Q: Which surface of the target does this binder cover? The target is a transposon-transfer assisting protein from Christensenella, and the design is a 91-residue minibinder.

Target sequence: MEYFTVEETNLICIYDIRTRAGLLRDLYAATEDVYDPELLEVFKAVIHKLEGLTDGEYLELAPGLVPADDLEVDA

Starting binder: MEEEKESEEERELKREILKELRQFLKLLFRFRKAKSSDSEEEILEKLDEIEEELQELAKEVGDPELKEQAERIIKRIKIAKEKIEKAIASQ

Computed backbone of the complex, before any changes:
């Protein structure tokens, strides 16, 4: 099951994904410099989804993010 | 002291990197909707431009974390280009 979209996954994979808290910290800091509304919406969507997870739930999802070398293409 | 000015240069570089990330994500969305190799080749050309710009920005970045982030975007772009090339070749 894909919790994050392709765009969201590619955004997440440019940051350290080892912990939910660390990822959220990096995303919060990055939004201070995001002026494009469409990019900001992607950041907000990821943050909202992460805030709705427990750390345990995040760690269950994170292995699906680790194969960042496999960009999903519409099949 | 002039550290405040240097910090503003790093923030400008961060904003430029985020601008390139935005363009990359837009091209991924367009590729998922693309129906022809002509559209896919145009996307490849634009990804090349973004990659080159990010390579130049990464050289200027002093903050190791921001530099690593730029390099990760470059890696994601290279992966995307390979997948698009394979999609074109299989058409």
């Amino acid at each position: 099951m894909e919790y994050f979209t392709v765009e969201e996954t590619n955004l997440i994979c440019i940051y350290d994904i080892r912990t939910r808290a660390g990822l959220l910290r990096d995303l919060y800091a990055a939004t201070e410099d995001v002026y494009d509304p469409e990019l900001l919406e992607v950041f907000k969507a990821v943050i909202h989804k992460l805030e709705g997870l427990t750390d345990g739930e995040y760690l269950e999802l994170a292995p699906g993010l680790v194969p960042a070398d496999d960009l999903e293409v519409d099949a | 002291m002039e550290e405040e000015k240097e910090s503003e240069e790093e923030r400008e570089l961060k904003r430029e990197i985020l601008k390139e990330l935005r363009q990359f994500l837009k091209l991924l969305f367009r590729f998922r909707k693309a129906k022809s190799s002509d559209s896919e080749e145009e996307i490849l050309e634009k990804l090349d431009e973004i990659e080159e710009e990010l390579q130049e920005l990464a050289k200027e970045v002093g903050d190791p974390e921001l530099k690593e982030q730029a390099e990760r975007i470059i890696k994601r772009i290279k992966i995307a280009k390979e997948k698009i090339e394979k999609a074109i070749a299989s058409q």

A: It covers a largely helical surface and its adjoining loops. Binder helix 1 runs across the target's acidic D33, D36 and E38 toward V6, E7 and N10, while helix 3 lies against target N10, C13, I14 and Y15. All structures and changes in binding here are computed, not measured.

Q: Does the mutant with Q69I, A80N and E82K weaken or strengthen the association with the target?

A: It is predicted to strengthen it, and becomes the parent sequence. All three changes are in helix 3. Q69 touches target Y15, whereas isoleucine reaches both I14 and Y15, a sensible hydrophobic match. N80 adds a hydrogen bond to target N10 that alanine cannot make, and position 82 has no steady contact either way. Binder R76 and I79 also gain contacts with target D70, while R15 leaves target Y35. No single change can take the credit.

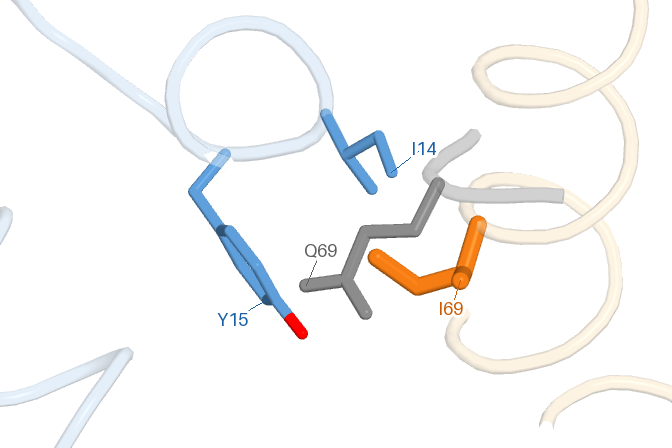
Q69I is shown with the old side chain in gray, the new one in orange, and target I14 and Y15 in blue. The close-ups each come from a single predicted structure, whose polar contacts are dashed; some don't hold up in repeat predictions, and the text doesn't count them.

Q: Would E10D tighten or loosen the grip on the target?

A: Neither, by prediction, so the parent sequence stays. This helix 1 side chain shortens but keeps its charge, and neither version makes steady contact with the target.

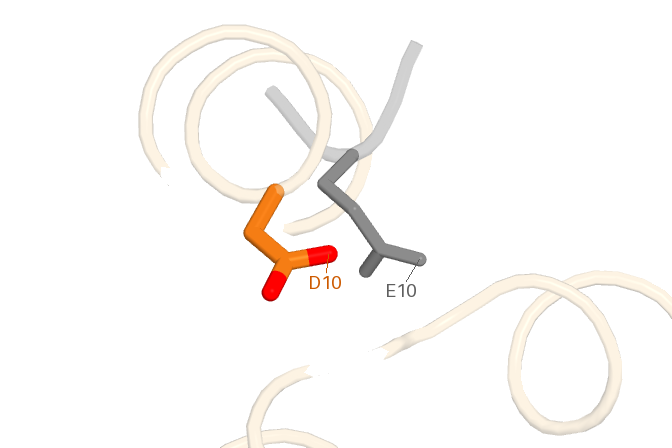
E10D has no target residue close enough to draw.

Q: Is the mutant with L25I and R76Q expected to keep, gain or lose binding?

A: It is expected to lose binding and is dropped. In helix 1, I25 rests against target E7 as leucine does. In helix 3, Q76 still touches target C13 but gives up arginine's hydrogen bond to N10 and salt bridge with D70, the likelier source of the loss.

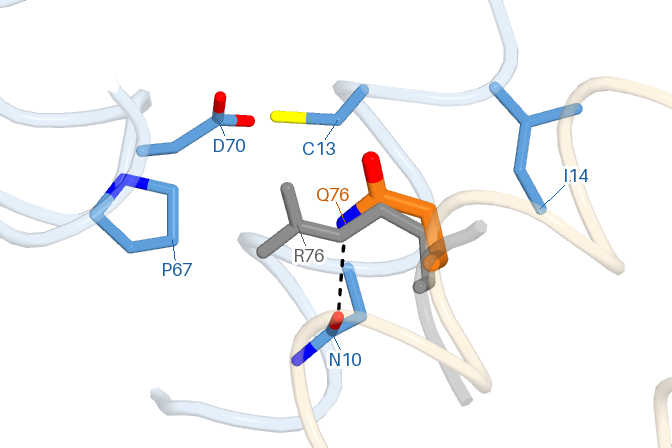
R76Q is shown with target N10, C13 and D70.

Q: Is R76Q alone likely to hurt the interaction?

A: Yes, the predicted damage is large. The same polar links disappear, and binder I79 also loses target D70. Glutamine, shorter and neutral, apparently cannot replace arginine here. The contacts do not fully explain why the loss is smaller alongside L25I.

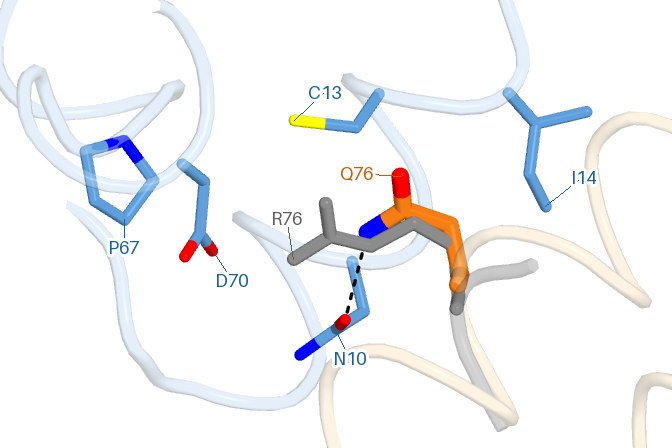
R76Q appears among target N10, C13, I14, P67 and D70.

Q: Is binding impaired by L21V, R32W and N80D together?

A: Yes, severely in the prediction, which finds no reliable placement for the binder. In the parent sequence, L21 sits against target I14 and L39, R32 pairs with target E7, and N80 hydrogen-bonds to target N10. Valine has less reach, tryptophan removes a positive charge, and aspartate brings a negative one toward an acidic target. Any could contribute.

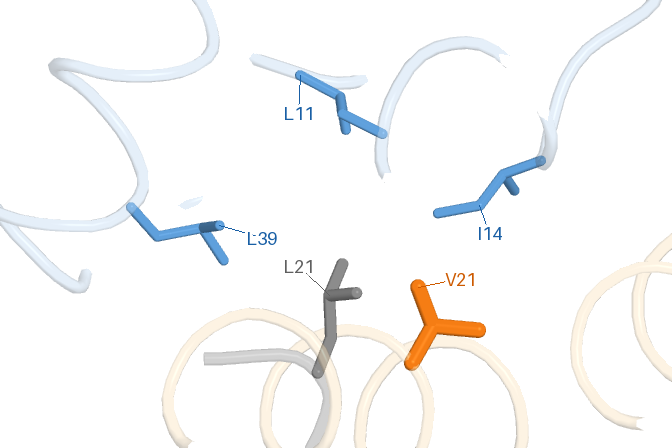
L21V is shown with target L11, I14 and L39.

Q: Does combining L28I, R72L and K83N weaken or strengthen the association?

A: It weakens the modelled association greatly, leaving the bound arrangement uncertain. Beforehand, binder L28 lies against target V6 and N10, R72 hydrogen-bonds to the backbone of target I14, and K83 only grazes target P67 and D69. A leucine side chain cannot donate that bond, and isoleucine's branching may fit poorly at 28, but the effects cannot be separated.

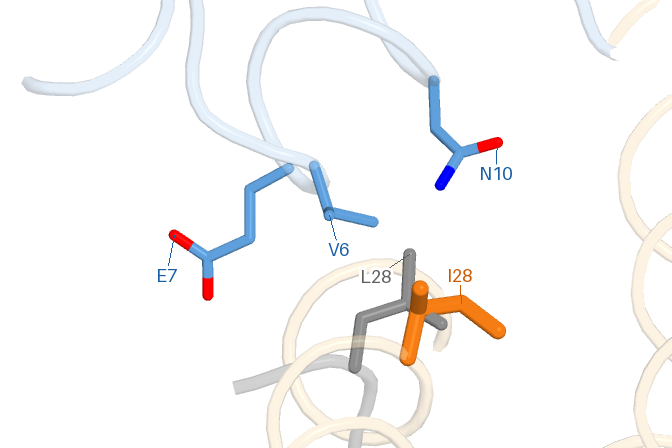
L28I appears beside target V6, E7 and N10.

Q: Would L25E with R72M tighten or loosen the grip?

A: Loosen it sharply, according to the prediction, and no convincing complex emerges. Binder L25 rests on target E7, so glutamate there would plausibly be repelled. Methionine at 72 also lacks arginine's means of bonding to the target backbone.

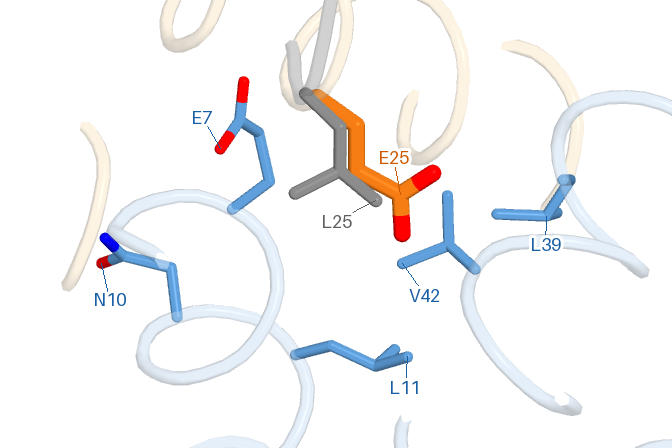
L25E is laid onto the parent sequence's pose, near target E7, N10 and L11.

Q: Should the mutant carrying F24S, L25I and I73V keep, gain or lose binding?

A: It is predicted to lose a great deal, with no dependable structure to inspect. Binder F24, L25 and I73 ordinarily cover target N10, E7 and I14, respectively. Serine and valine both remove nonpolar bulk, so thinner packing from both helices is a reasonable inference.

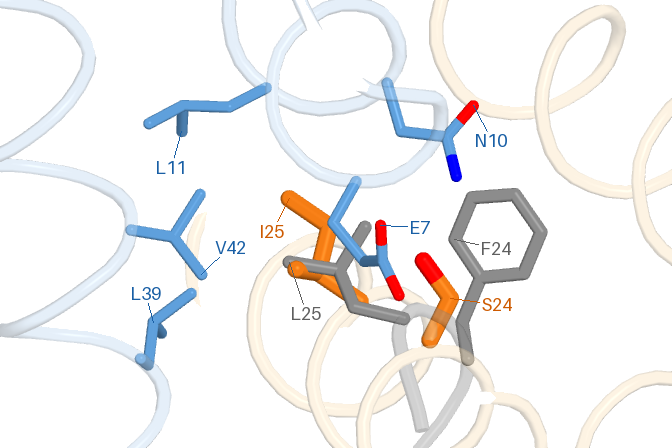
L25I and F24S are shown with target E7, N10 and L11.

Q: Are S36N and R72K likely to hurt the interaction?

A: No, the computed interaction stays about the same, and the parent sequence is retained. Binder position 36 is in a loop, without steady target contact before or after. K72 still leans on target I14 but loses the backbone hydrogen bond, suggesting that this bond is dispensable when a long, positive side chain remains.

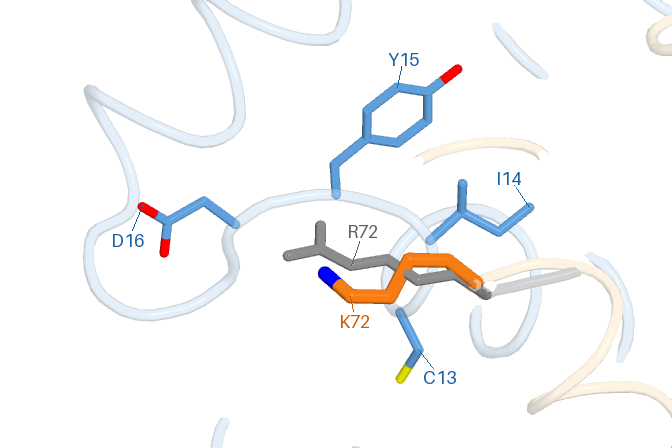
R72K appears with target C13, I14, Y15 and D16.

Q: Is binding impaired by L18F?

A: No, predicted binding is preserved, though the change is not carried forward. Both side chains at this helix 1 position contact target D33 and L39. There seems to be room for the aromatic ring but no benefit from it.

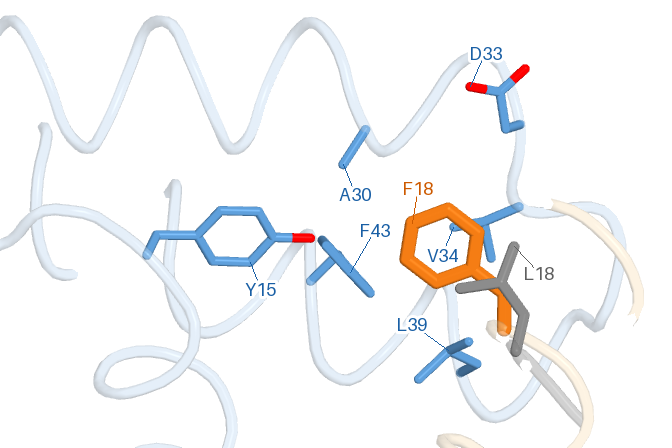
L18F is shown near target D33, V34 and L39.

Q: Does the mutant with L28M and F29L weaken or strengthen the association?

A: It is predicted to weaken it. L29 keeps phenylalanine's contact with target E7, but M28 merely brushes target E7 and N10, where leucine sits against V6 and N10. Binder I69 also loses target Y15. Flexible methionine may fill this spot less snugly, although F29L could share the blame.

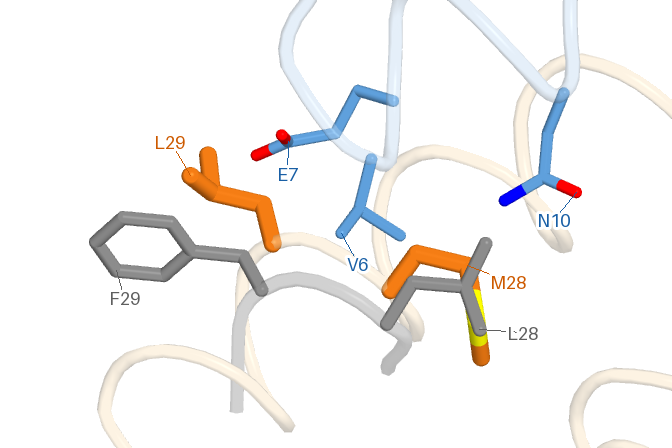
L28M and F29L appear beside target V6, E7 and N10.

Q: Would F24M, L28F and I73D tighten or loosen the grip?

A: Loosen it greatly in the prediction, and the binder shifts. M24 hardly reaches target N10, F28 keeps target V6 but loses N10, and D73 only skims target C13 and I14. Binder K14 and L18 leave target D33, and new contacts from L18 and L25 do not compensate. Putting a charge against the target's hydrophobic I14 is probably costly, though that change is not isolated.

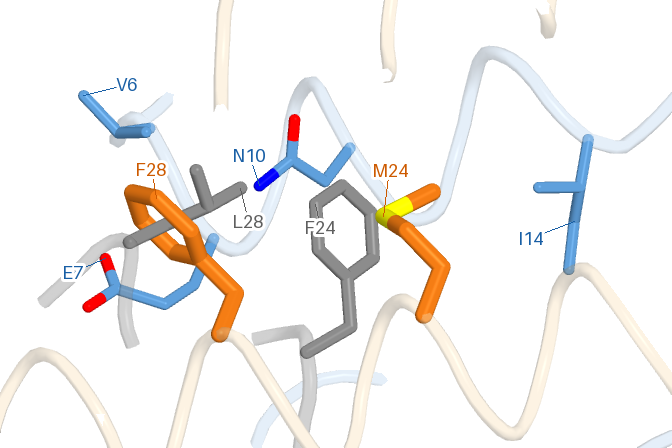
L28F and F24M are shown with target V6, E7, N10 and I14.

Q: Is the mutant with R22K and K86R expected to keep, gain or lose binding?

A: It is expected to gain binding and becomes the parent sequence. In helix 1, R22 touches target D36 and L39 and forms a salt bridge with E38. Lysine keeps these, adds packing against E38 and bridges to D36 too, so it may sit better between the acids. In helix 3, position 86 switches its salt bridge from target D69 to target E72. Either change could supply the gain.

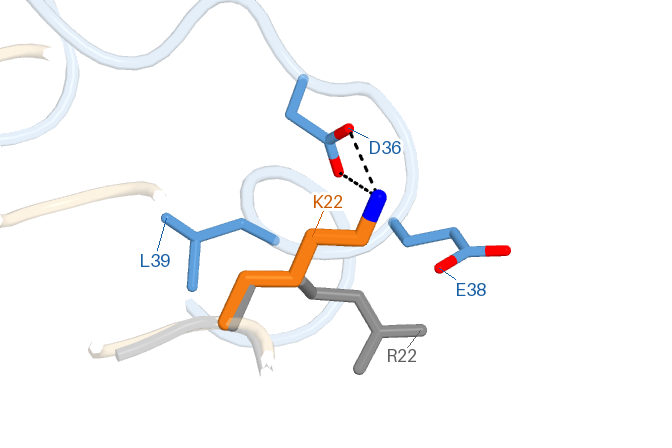
R22K appears with target D36, E38 and L39.

Q: Is R15Q likely to hurt the interaction?

A: No, it is predicted to help, and it joins the parent sequence. Arginine at this helix 1 position has no steady contact by now, whereas glutamine hydrogen-bonds to the backbone of target D33 and rests against Y35. The shorter amide seems better matched to that loop. The gain comes even though binder R86 loses its salt bridge with target E72.

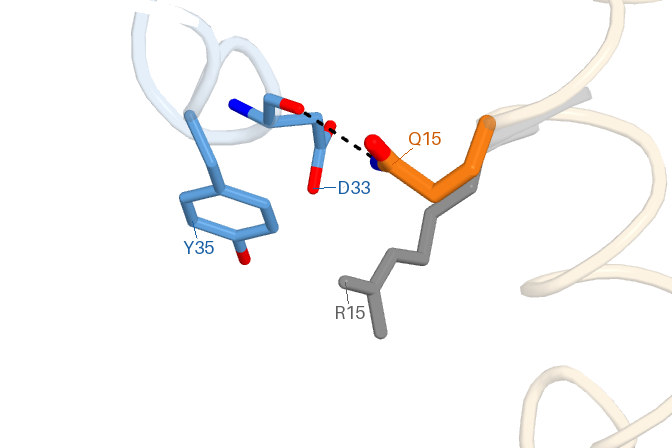
R15Q is shown beside target D33 and Y35.

Q: Is binding impaired by Q15V, R72Y and I73F?

A: Yes, predicted binding is heavily impaired, and the binder's position is unresolved. Valine cannot make glutamine's hydrogen bond to target D33. Binder R72 and I73 both lie against target I14, where two aromatic rings might crowd the interface.

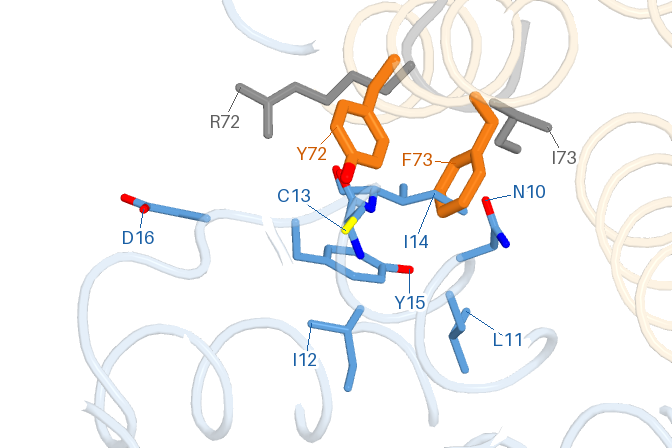
R72Y and I73F are laid onto the parent sequence's pose, near target C13, I14 and Y15.

Q: Does the mutant with Q15R, I73V and N80Q weaken or strengthen the association?

A: It weakens the computed association greatly. R15 gives up the bond to target D33 and only grazes Y35. V73 still touches target I14, while Q80 meets target N10 without a hydrogen bond, perhaps because its amide extends too far. Binder L21 also loses target F43, and K22 loses target E38, so the damage may have several sources.

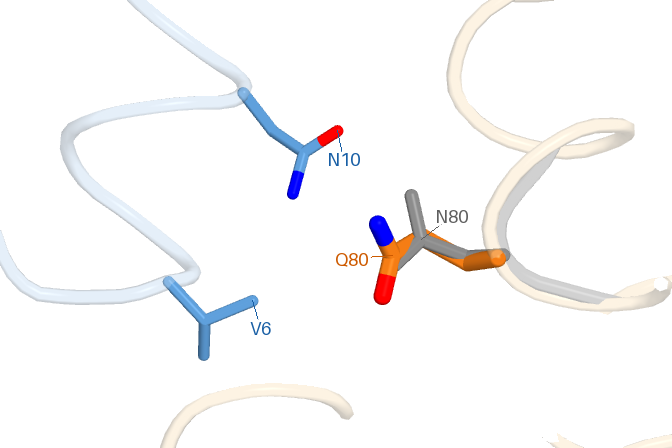
N80Q appears with target V6 and N10.

Q: Would K26R with R76Y tighten or loosen the grip?

A: Loosen it, by prediction. In helix 1, R26 keeps lysine's salt bridge with target E38 and adds packing there, but binder K22 loses its own bridge to that acid. Y76 touches target C13 and P67, drops the bond to N10, and replaces the D70 salt bridge with a hydrogen bond. Binder I79 trades target V73 for P67. The new packing seemingly does not repay the lost polar links.

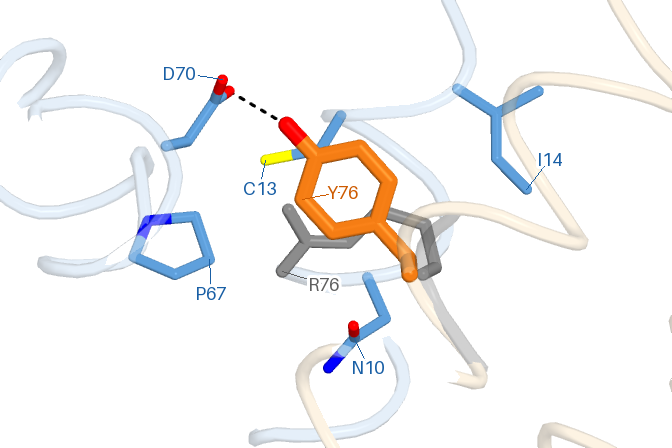
R76Y is shown with target N10, C13, P67 and D70.

Q: Should the mutant with L18N, F24E and L28G keep, gain or lose binding?

A: A large loss is expected, with no trustworthy bound structure. In the parent sequence, L18 covers target D33, V34 and L39, F24 covers target N10, and L28 covers target V6, E7 and N10. An amide, an acid and glycine probably strip away much of this packing, and glycine may also destabilize helix 1.

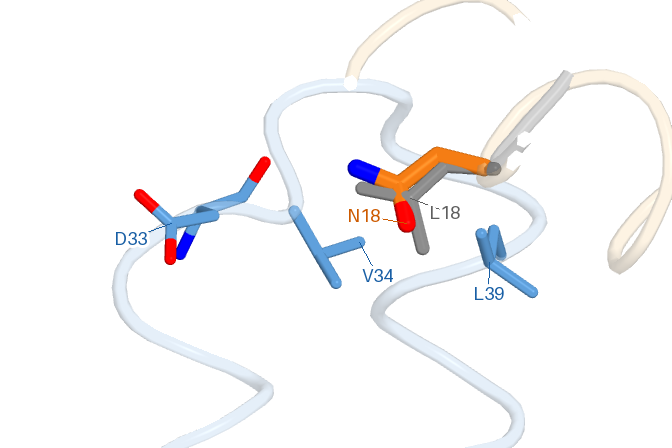
L18N is laid onto the parent sequence's pose, near target D33, V34 and L39.

Q: Which design comes out best overall?

A: The one carrying R15Q, R22K, Q69I, A80N, E82K and K86R. It is predicted to bind far better than the starting binder, with a confidently modelled interface.

Final binder: MEEEKESEEERELKQEILKELKQFLKLLFRFRKAKSSDSEEEILEKLDEIEEELQELAKEVGDPELKEIAERIIKRIKINKKKIERAIASQ

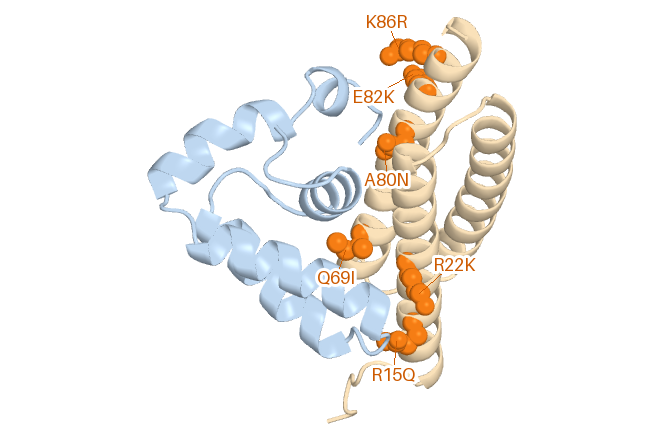
The whole final complex has the target in pale blue, the binder in pale orange, and side chains that differ from the start as orange spheres.

Q: What does this target want from a binder?

A: The predictions favor a hydrophobic face built from binder L18, L21, F24, L25, L28 and F29 in helix 1, with I69 and I73 in helix 3 against target I14. Around it, they favor positive side chains facing acids: binder K14 at target D33, K22 at D36 and E38, K26 at E38, R32 at E7, and especially R76 at D70. They also favor amides of suitable length, with binder Q15 bonding to the backbone of target D33 and N80 to target N10. The cases for Q15 and R76 are clearest, since single changes isolate them.

Phenylalanine at binder position 18 and lysine at 72 appear tolerated. The predictions disfavor neutralizing R76 and, judging from combined changes, shrinking the hydrophobic face, placing acids on it, or crowding target I14 with aromatic rings.